Researcher: The target is an N-acetyltransferase domain-containing protein: MKTYEFKHNIPTLEEYKYLCDSVGWSNYMNFEVAETSLKNSIHCITVKDNEQIIGMGRIVGDGSIYFYIQDIVVHPEYQKHGIGKEIMHRLVAYLHENAPDKAFVGLFASQDKESFYEKFDFKDYSPNMTGMFTVISK

The starting nanobody, numbered sequentially, is: QVQLQESGGGLVQAGGSLRLSCAASGNTSSIGAMGWYRQAPGKEREFVAGIGDIFFELADSVKGRFTISRDNAKNTVYLQMNSLKPEDTAVYYCAATDETYTKTYWGQGTQVTVSS

This is the structural model for those sequences.
Amino acid sequence: MKTYEFKHNIPTLEEYKYLCDSVGWSNYMNFEVAETSLKNSIHCITVKDNEQIIGMGRIVGDGSIYFYIQDIVVHPEYQKHGIGKEIMHRLVAYLHENAPDKAFVGLFASQDKESFYEKFDFKDYSPNMTGMFTVISK
Amino acid sequence: QVQLQESGGGLVQAGGSLRLSCAASGNTSSIGAMGWYRQAPGKEREFVAGIGDIFFELADSVKGRFTISRDNAKNTVYLQMNSLKPEDTAVYYCAATDETYTKTYWGQGTQVTVSS
């Protein structure tokens, strides 16, 4: 079985662009501010195959009360090999070790991905609470 | 329960090599990852290397010098230590964790001493 190197660091801007491009996110991401965004991560996992980035995931937030899991991406050629599951295990392990009691951890799940995140104890609280978002347009 | 048996420690000159082995027995199907930690006198135990079904990880202090590998048929993990330095002197502990990362099993430790 092939193994991949997992590291607890942020990707470079070029690595981030590469991953975003690979999954069709590039038109939705503001890469002019991405380097600052990545540096402000609470925690980040990168995954490489022979020095080529093939996946990432991160936690953003205030480091105390509010945490959000974002940018879980695995390059399409490497999907369905358990990489996303291992990224989530490491992010959740980080939260259990480092987040204060009663920390709120949220995420948005793509359609049909709810059961994947439920394995990590994330719950859909509809209709008692509904996730909402907007995108600032200028 | 999982039992871990380490071997391969010893005394070696700086620049030399050692290979540590850790064989797992018992309920080995529950193991999600195996790896190595080390503890030098007066210091906290620190992570060295880990390996699972689809991942490996090396501490920055040993990257380029140490390699981790496994033999699934023997339920054994190896730590190949090259270009050893006096600061690598420590007791090296094998560790195994379950698939949920909630239970850790430890070996007894094996001494590695690197002389100048």
């Amino acid at each position: 079985m092939k193994t991949y190197e997992f590291k607890h660091n942020i990707p470079t801007l070029e690595e981030y662009k590469y991953l975003c491009d690979s999954v069709g996110w590039s038109n939705y991401m503001n890469f002019e501010v991405a380097e600052t965004s990545l540096k402000n991560s609470i925690h980040c996992i990168t995954v490489k195959d022979n020095e080529q980035i093939i996946g990432m995931g991160r936690i953003v937030g205030d480091g105390s009360i509010y945490f959000y899991i974002q940018d879980i991406v695995v390059h399409p050629e490497y999907q369905k090999h358990g990489i996303g599951k291992e990224i989530m295990h490491r992010l959740v392990a980080y939260l259990h070790e480092n987040a204060p009691d009663k920390a709120f951890v949220g995420l948005f799940a793509s359609q049909d991905k709810e059961s994947f995140y439920e394995k990590f104890d994330f719950k859909d609280y509809s209709p008692n609470m509904t996730g909402m978002f907007t995108v600032i347009s200028k | 329960q999982v039992q871990l048996q380490e071997s391969g420690g010893g005394l070696v000159q700086a620049g030399g090599s050692l290979r540590l082995s850790c064989a797992a027995s018992g309920n080995t199907s529950s193991i999600g990852a195996m790896g190595w930690y080390r503890q030098a006198p007066g210091k906290e135990r620190e992570f060295v290397a880990g390996i699972g079904d689809i991942f490996f990880e090396l501490a920055d202090s040993v990257k380029g010098r140490f390699t981790i590998s496994r033999d699934n048929a023997k339920n054994t993990v190896y730590l190949q230590m090259n270009s050893l330095k006096p600061e690598d002197t420590a007791v090296y502990y094998c560790a195994a964790t379950d698939e949920t990362y909630t239970k850790t099993y430890w070996g007894q430790g094996t001494q590695v001493t690197v002389s100048s």

Modeller: Every structure and binding effect here is computed, not measured.

Researcher: The binder's Glu57, in CDR2, hydrogen-bonds to the target's His8 and forms a salt bridge with its Arg90. Aspartate in place of Glu57 would impair recognition. True?

Modeller: True, recognition is predicted to suffer. No reliable pose emerges. Aspartate keeps the charge but may be too short to reach those partners.

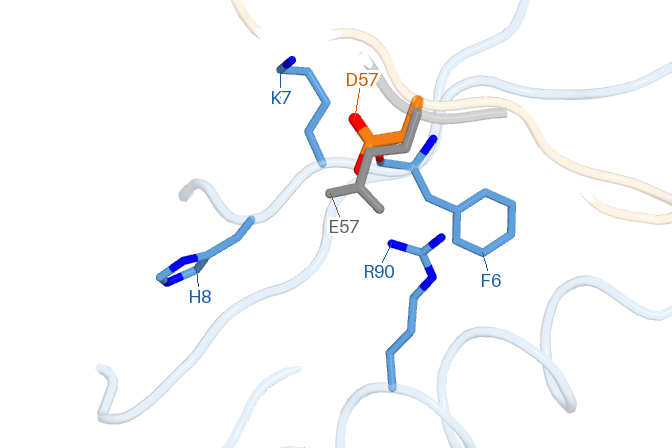
Aspartate in place of Glu57 near Phe6, Lys7, His8 and Arg90, with the old side chain gray, the new orange and target residues blue. Here and below, any dashes link polar atoms that lie close in one sampled model; the discussion ignores those that don't recur across predictions.

Researcher: In CDR2, Ile54 makes a backbone hydrogen bond with the target's Tyr4 and rests against its Phe6, Ile83 and Glu86. Phe55 contacts the target's Phe6, Glu86 and Arg90. What would you expect from proline in place of Ile54 and tyrosine in place of Phe55?

Modeller: Expect weaker binding, with no dependable pose. Proline is rigid and lacks an amide hydrogen, so it may disturb pairing with the target's strand, though either replacement could contribute.

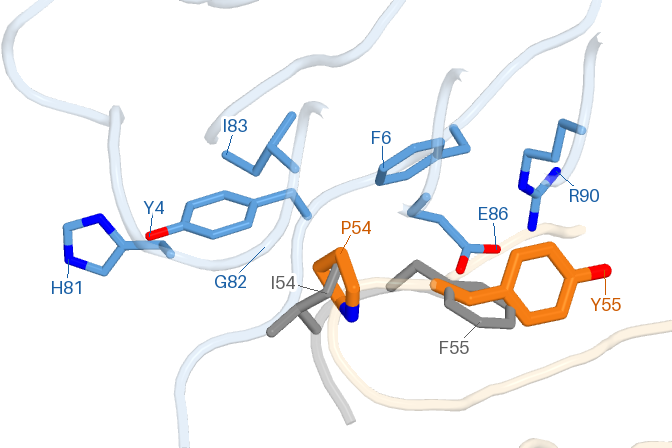
Proline 54 and tyrosine 55, overlaid on the baseline pose near Tyr4, Phe6, Glu86 and Arg90.

Researcher: CDR2's Asp53 only grazes the target's Met1, Lys2 and Thr3. Verdict on glycine in place of Asp53?

Modeller: Predicted to be detrimental, with uncertain placement. Such faint contacts don't explain it; glycine may loosen the loop.

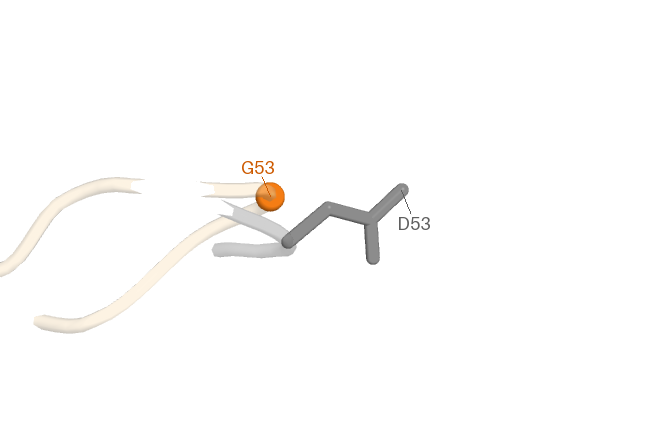
Glycine in place of Asp53, with no target residue close enough to draw.

Researcher: Serine in place of the peripheral Asp53, with arginine in place of Ile54 beside the target's Ile83, would impair recognition. True?

Modeller: True, as modelled, and no convincing complex forms. A long, charged arginine may suit that partly hydrophobic spot poorly, but losing the aspartate could also matter.

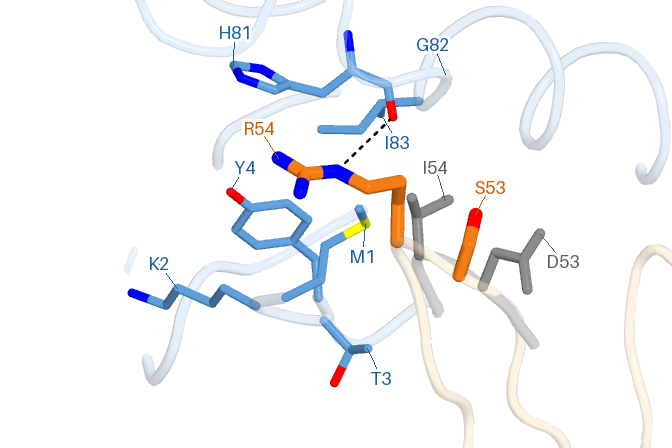
Serine 53 and arginine 54 near the target's Met1 to Tyr4 and His81 to Ile83.

Researcher: What would you expect from glutamate in place of Ile54, which lies against the target's Phe6, Ile83 and Glu86?

Modeller: Expect weaker binding, likely. The pose is unresolved. Glutamate presumably sacrifices hydrophobic contact while bringing a negative charge near Glu86.

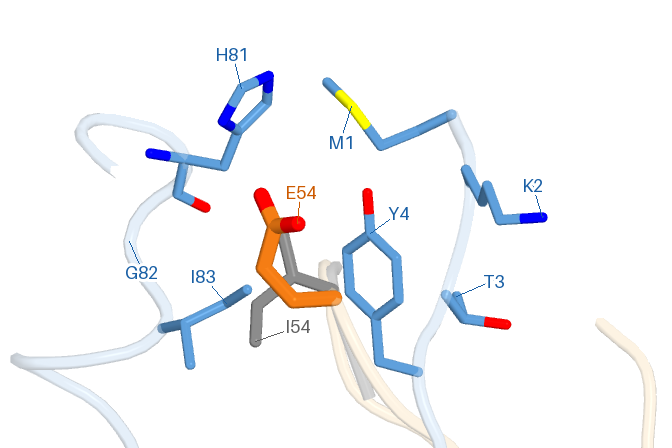
Glutamate in place of Ile54, overlaid on the baseline pose near Tyr4, Gly82 and Ile83.

Researcher: Verdict on valine in place of Ile54 and tyrosine in place of Phe55, the two residues against the target's Phe6 and Glu86?

Modeller: Predicted to be beneficial, so this mutant becomes the baseline. Val54 keeps the backbone bond to the target's Tyr4 and touches its Met1, Ile83 and Glu86. Tyr55 retains phenylalanine's contacts. The target's Arg90 gains a hydrogen bond from the binder's Tyr101 but loses its salt bridge with Glu57. Valine, branched and nonpolar, probably suits strand pairing. Neither replacement earns the credit alone, but Tyr55's presence here points to proline as the earlier problem.

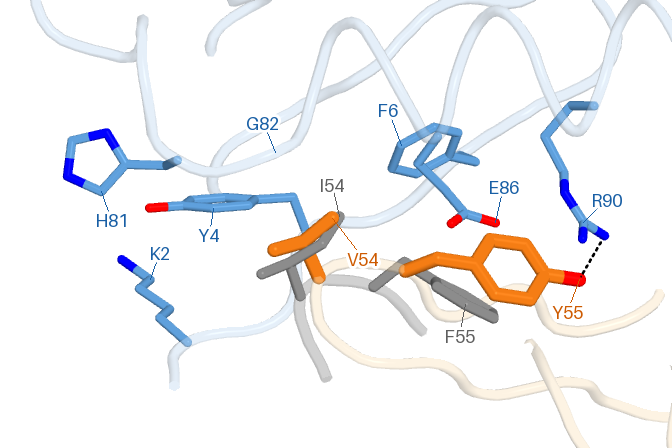
Valine 54 and tyrosine 55 near the target's Tyr4, Phe6, Glu86 and Arg90.

Researcher: In CDR3, Thr97 has no lasting target contact, while Glu99 hydrogen-bonds through its backbone to the target's His89. Isoleucine in place of Thr97 and tyrosine in place of Glu99 would impair recognition. True?

Modeller: True, and the predicted loss is large. No trustworthy pose remains, so contacts cannot explain it or assign blame.

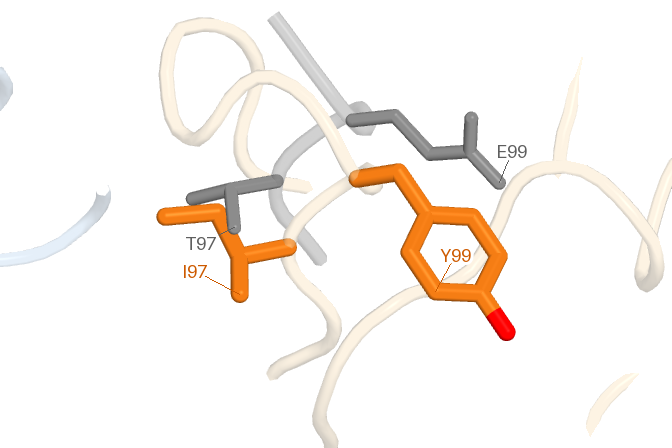
Isoleucine 97 and tyrosine 99, with no target residue close enough to draw.

Researcher: What would you expect from tyrosine in place of Glu99, by the target's His89, together with tyrosine in place of Thr102, a CDR3 residue with no stable contact?

Modeller: Expect much stronger binding; this is the new baseline. Tyr99 hydrogen-bonds to the target's Glu86 and lies against Glu86 and His89. Tyr102 hydrogen-bonds to His89 and covers His89, Val92, Ala93 and His96. The binder's Tyr101 gives up its contacts with Glu86, His89 and Arg90. The new rings probably bury more of this helix while their hydroxyls can satisfy its polar groups.

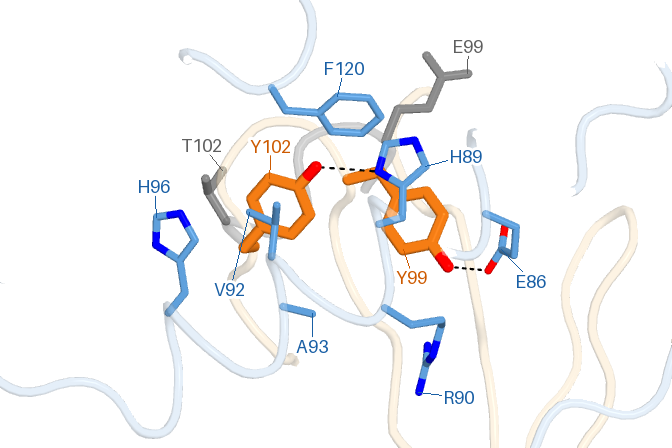
Tyrosines 99 and 102 near the target's Glu86, His89, Val92, Ala93 and His96.

Researcher: Tyr55 now hydrogen-bonds to the target's Arg90, and Tyr102 spans its His89 to His96. Verdict on phenylalanine in place of Tyr55 and threonine in place of Tyr102?

Modeller: Strongly detrimental, by prediction. Phe55 keeps the packing without the hydrogen bond, and Thr102 makes no sustained contact. Tyr99 retreats to a backbone bond with His89, while Tyr101 regains its bond to Glu86. Tyr102 may help position Tyr99, although the two reversions aren't separated.

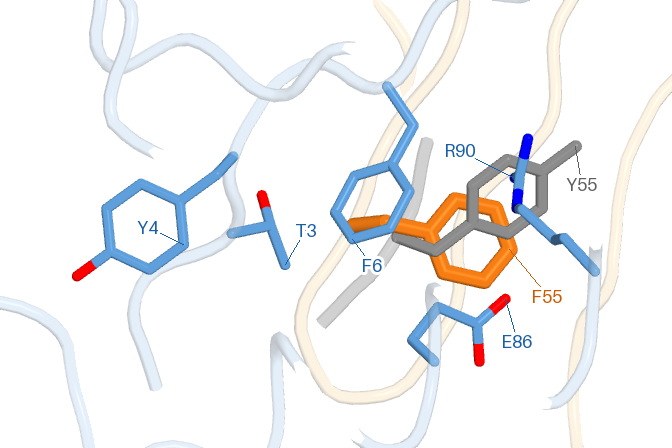
Phenylalanine in place of Tyr55 near the target's Phe6, Glu86 and Arg90.

Researcher: The baseline's Tyr101 just brushes the target's His96. Leucine in place of Tyr101, with lysine in place of the helix-covering Tyr102, would impair recognition. True?

Modeller: True, recognition is predicted to decline. Leu101 finds no regular partner, and Lys102 forms a salt bridge with the target's Asp121. The binder's Tyr99 gains a hydrogen bond to Arg90, but framework Asp60 loses its salt bridge with the target's Lys7. The new polar contacts apparently cannot replace the ring's broad coverage.

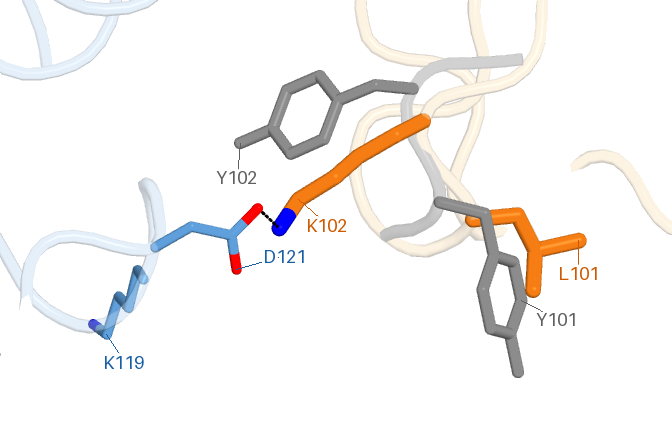
Leucine 101 and lysine 102 near Lys119 and Asp121, with the old binder overlaid on the new pose.

Researcher: Val54 touches the target's Met1 and Glu86 and pairs with its Tyr4. What would you expect from threonine in place of Val54 and methionine in place of the lightly engaged Tyr101?

Modeller: Expect much weaker binding, with no credible pose. Threonine has valine's shape, so its polarity may be unwelcome, but methionine could share responsibility.

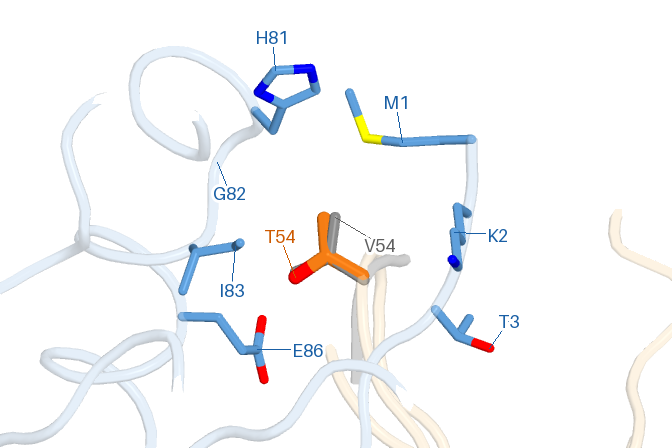
Threonine in place of Val54, overlaid on the baseline pose near Met1, Ile83 and Glu86.

Researcher: Verdict on glycine in place of Tyr99 and tryptophan in place of Tyr102, the rings that both contact the target's His89?

Modeller: Predicted to be very detrimental. Gly99 scarcely reaches His89. Trp102 meets the target's Val92, His96 and Phe120 but lacks the His89 hydrogen bond, and the binder's Asp60 loses its salt bridge. Releasing Glu86 and His89 probably costs more than a bigger ring recovers.

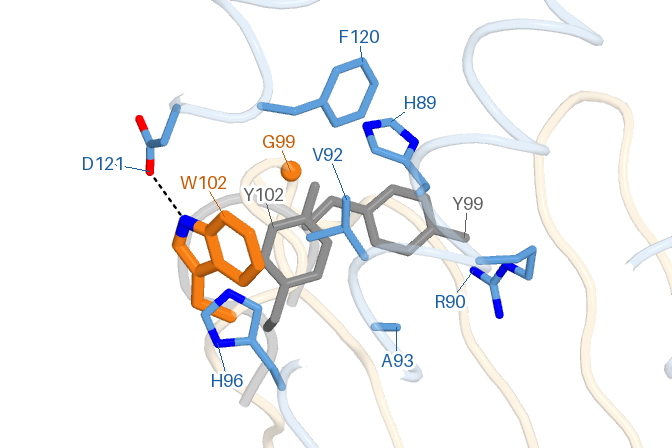
Glycine 99 and tryptophan 102 near the target's His89, Val92, His96 and Phe120.

Researcher: Methionine in place of Asp53, at the interface's edge, and glutamate in place of Val54, against the target's Met1 and Glu86, would impair recognition. True?

Modeller: True, severely so in the prediction, and placement is unreliable. Glutamate at 54 was already unfavorable alone, plausibly through repulsion from Glu86; methionine's share is unknown.

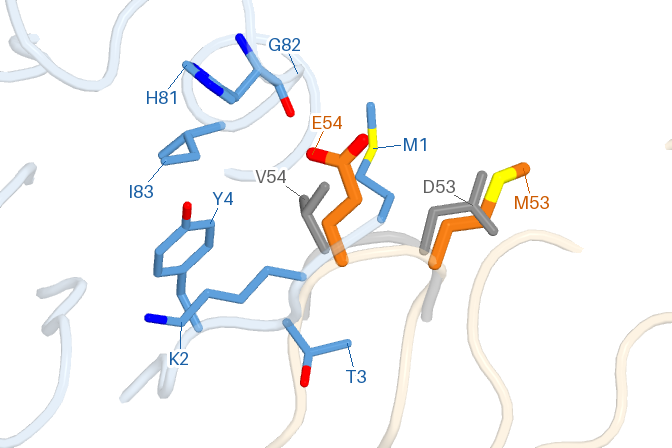
Methionine 53 and glutamate 54, overlaid on the baseline pose near Met1, Tyr4 and Ile83.

Researcher: CDR2's Phe56 lies along the target's Thr3, Tyr4 and Glu5, with backbone bonds to Tyr4 and Phe6. What would you expect from asparagine in place of Phe56 and glutamine in place of Tyr99, the partner of Glu86 and His89?

Modeller: Expect far weaker binding, without a settled pose. Swapping rings for smaller amides probably strips packing from both strand and helix.

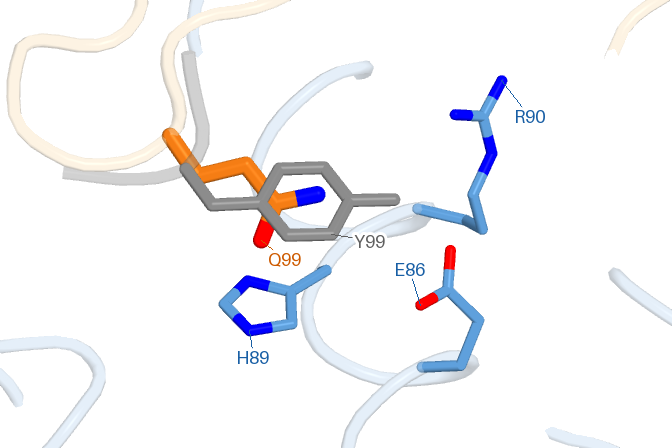
Glutamine in place of Tyr99, overlaid on the baseline pose near Glu86, His89 and Arg90.

Researcher: In this baseline, Glu57 simply leans on the target's Phe6. Verdict on valine in place of Glu57?

Modeller: Strongly detrimental, as computed, with no firm pose. That contact alone doesn't explain it. Since aspartate also fared worse, both length and charge may matter near the target's Arg90.

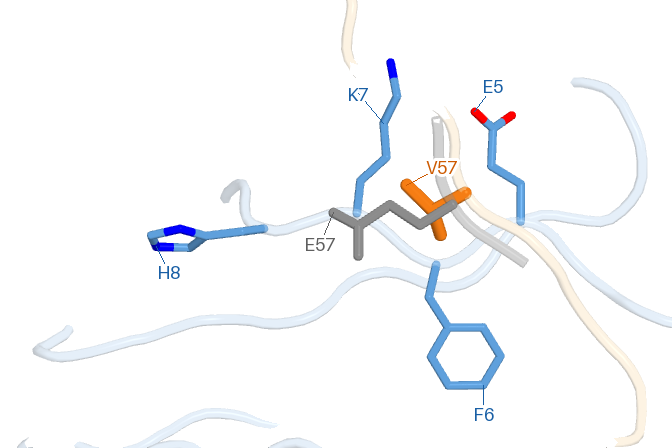
Valine in place of Glu57, overlaid on the baseline pose near Glu5, Phe6, Lys7 and His8.

Researcher: Thr97 has no persistent target contact. Isoleucine in place of Thr97 would impair recognition. True?

Modeller: Not true; recognition is predicted to improve, and the replacement is kept. Ile97 only skims the target's Ala93, too little to explain the gain. It may support CDR3's shape once Tyr102 is present, since the earlier mutant with Ile97 and Tyr99 lacked that ring.

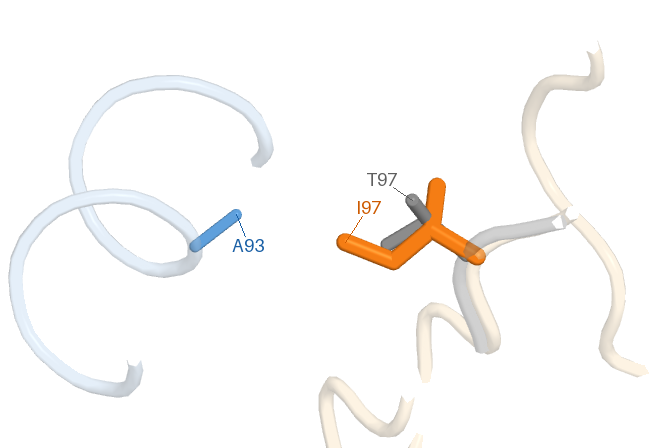
Isoleucine in place of Thr97 near the target's Ala93.

Researcher: Which design is best overall?

Modeller: That last mutant, carrying Val54, Tyr55, Ile97, Tyr99 and Tyr102. It has a confidently modelled interface and is predicted to bind far better than the start: QVQLQESGGGLVQAGGSLRLSCAASGNTSSIGAMGWYRQAPGKEREFVAGIGDVYFELADSVKGRFTISRDNAKNTVYLQMNSLKPEDTAVYYCAAIDYTYYKTYWGQGTQVTVSS

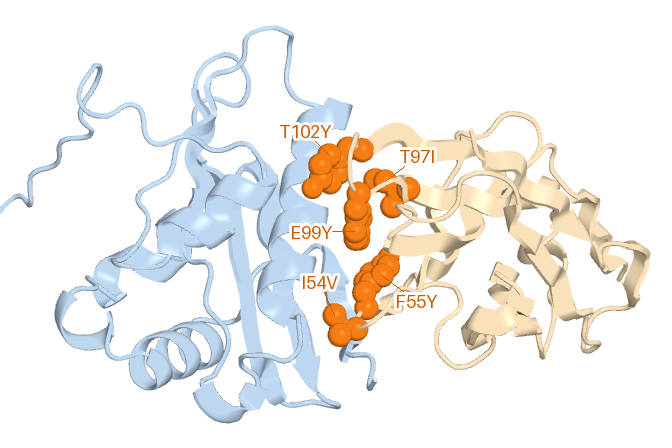
The final complex, target pale blue and binder pale orange, with changed side chains as orange spheres.

Researcher: What does this target want from a binder?

Modeller: The predictions favor gripping both its N-terminal strand and the helix bearing Glu86 to His96. In the binder's CDR2, that means a nonpolar, branched residue at 54 and phenylalanine at 56, both pairing backbones with the strand, plus tyrosine at 55 and glutamate at 57 engaging the target's Phe6 and Arg90. Framework Asp60 and Lys63 complement the target's Lys7 and Glu5. In CDR3, tyrosines at 99 and 102 supply packing and hydrogen bonds along the helix, with isoleucine at 97 favored in their company.

The predictions argue against proline, charge or perhaps any polarity at 54, shortening Glu57, replacing Asp53 despite its faint contacts, and giving up the interface rings. Several of these warnings rest on paired replacements, so their individual weights remain uncertain.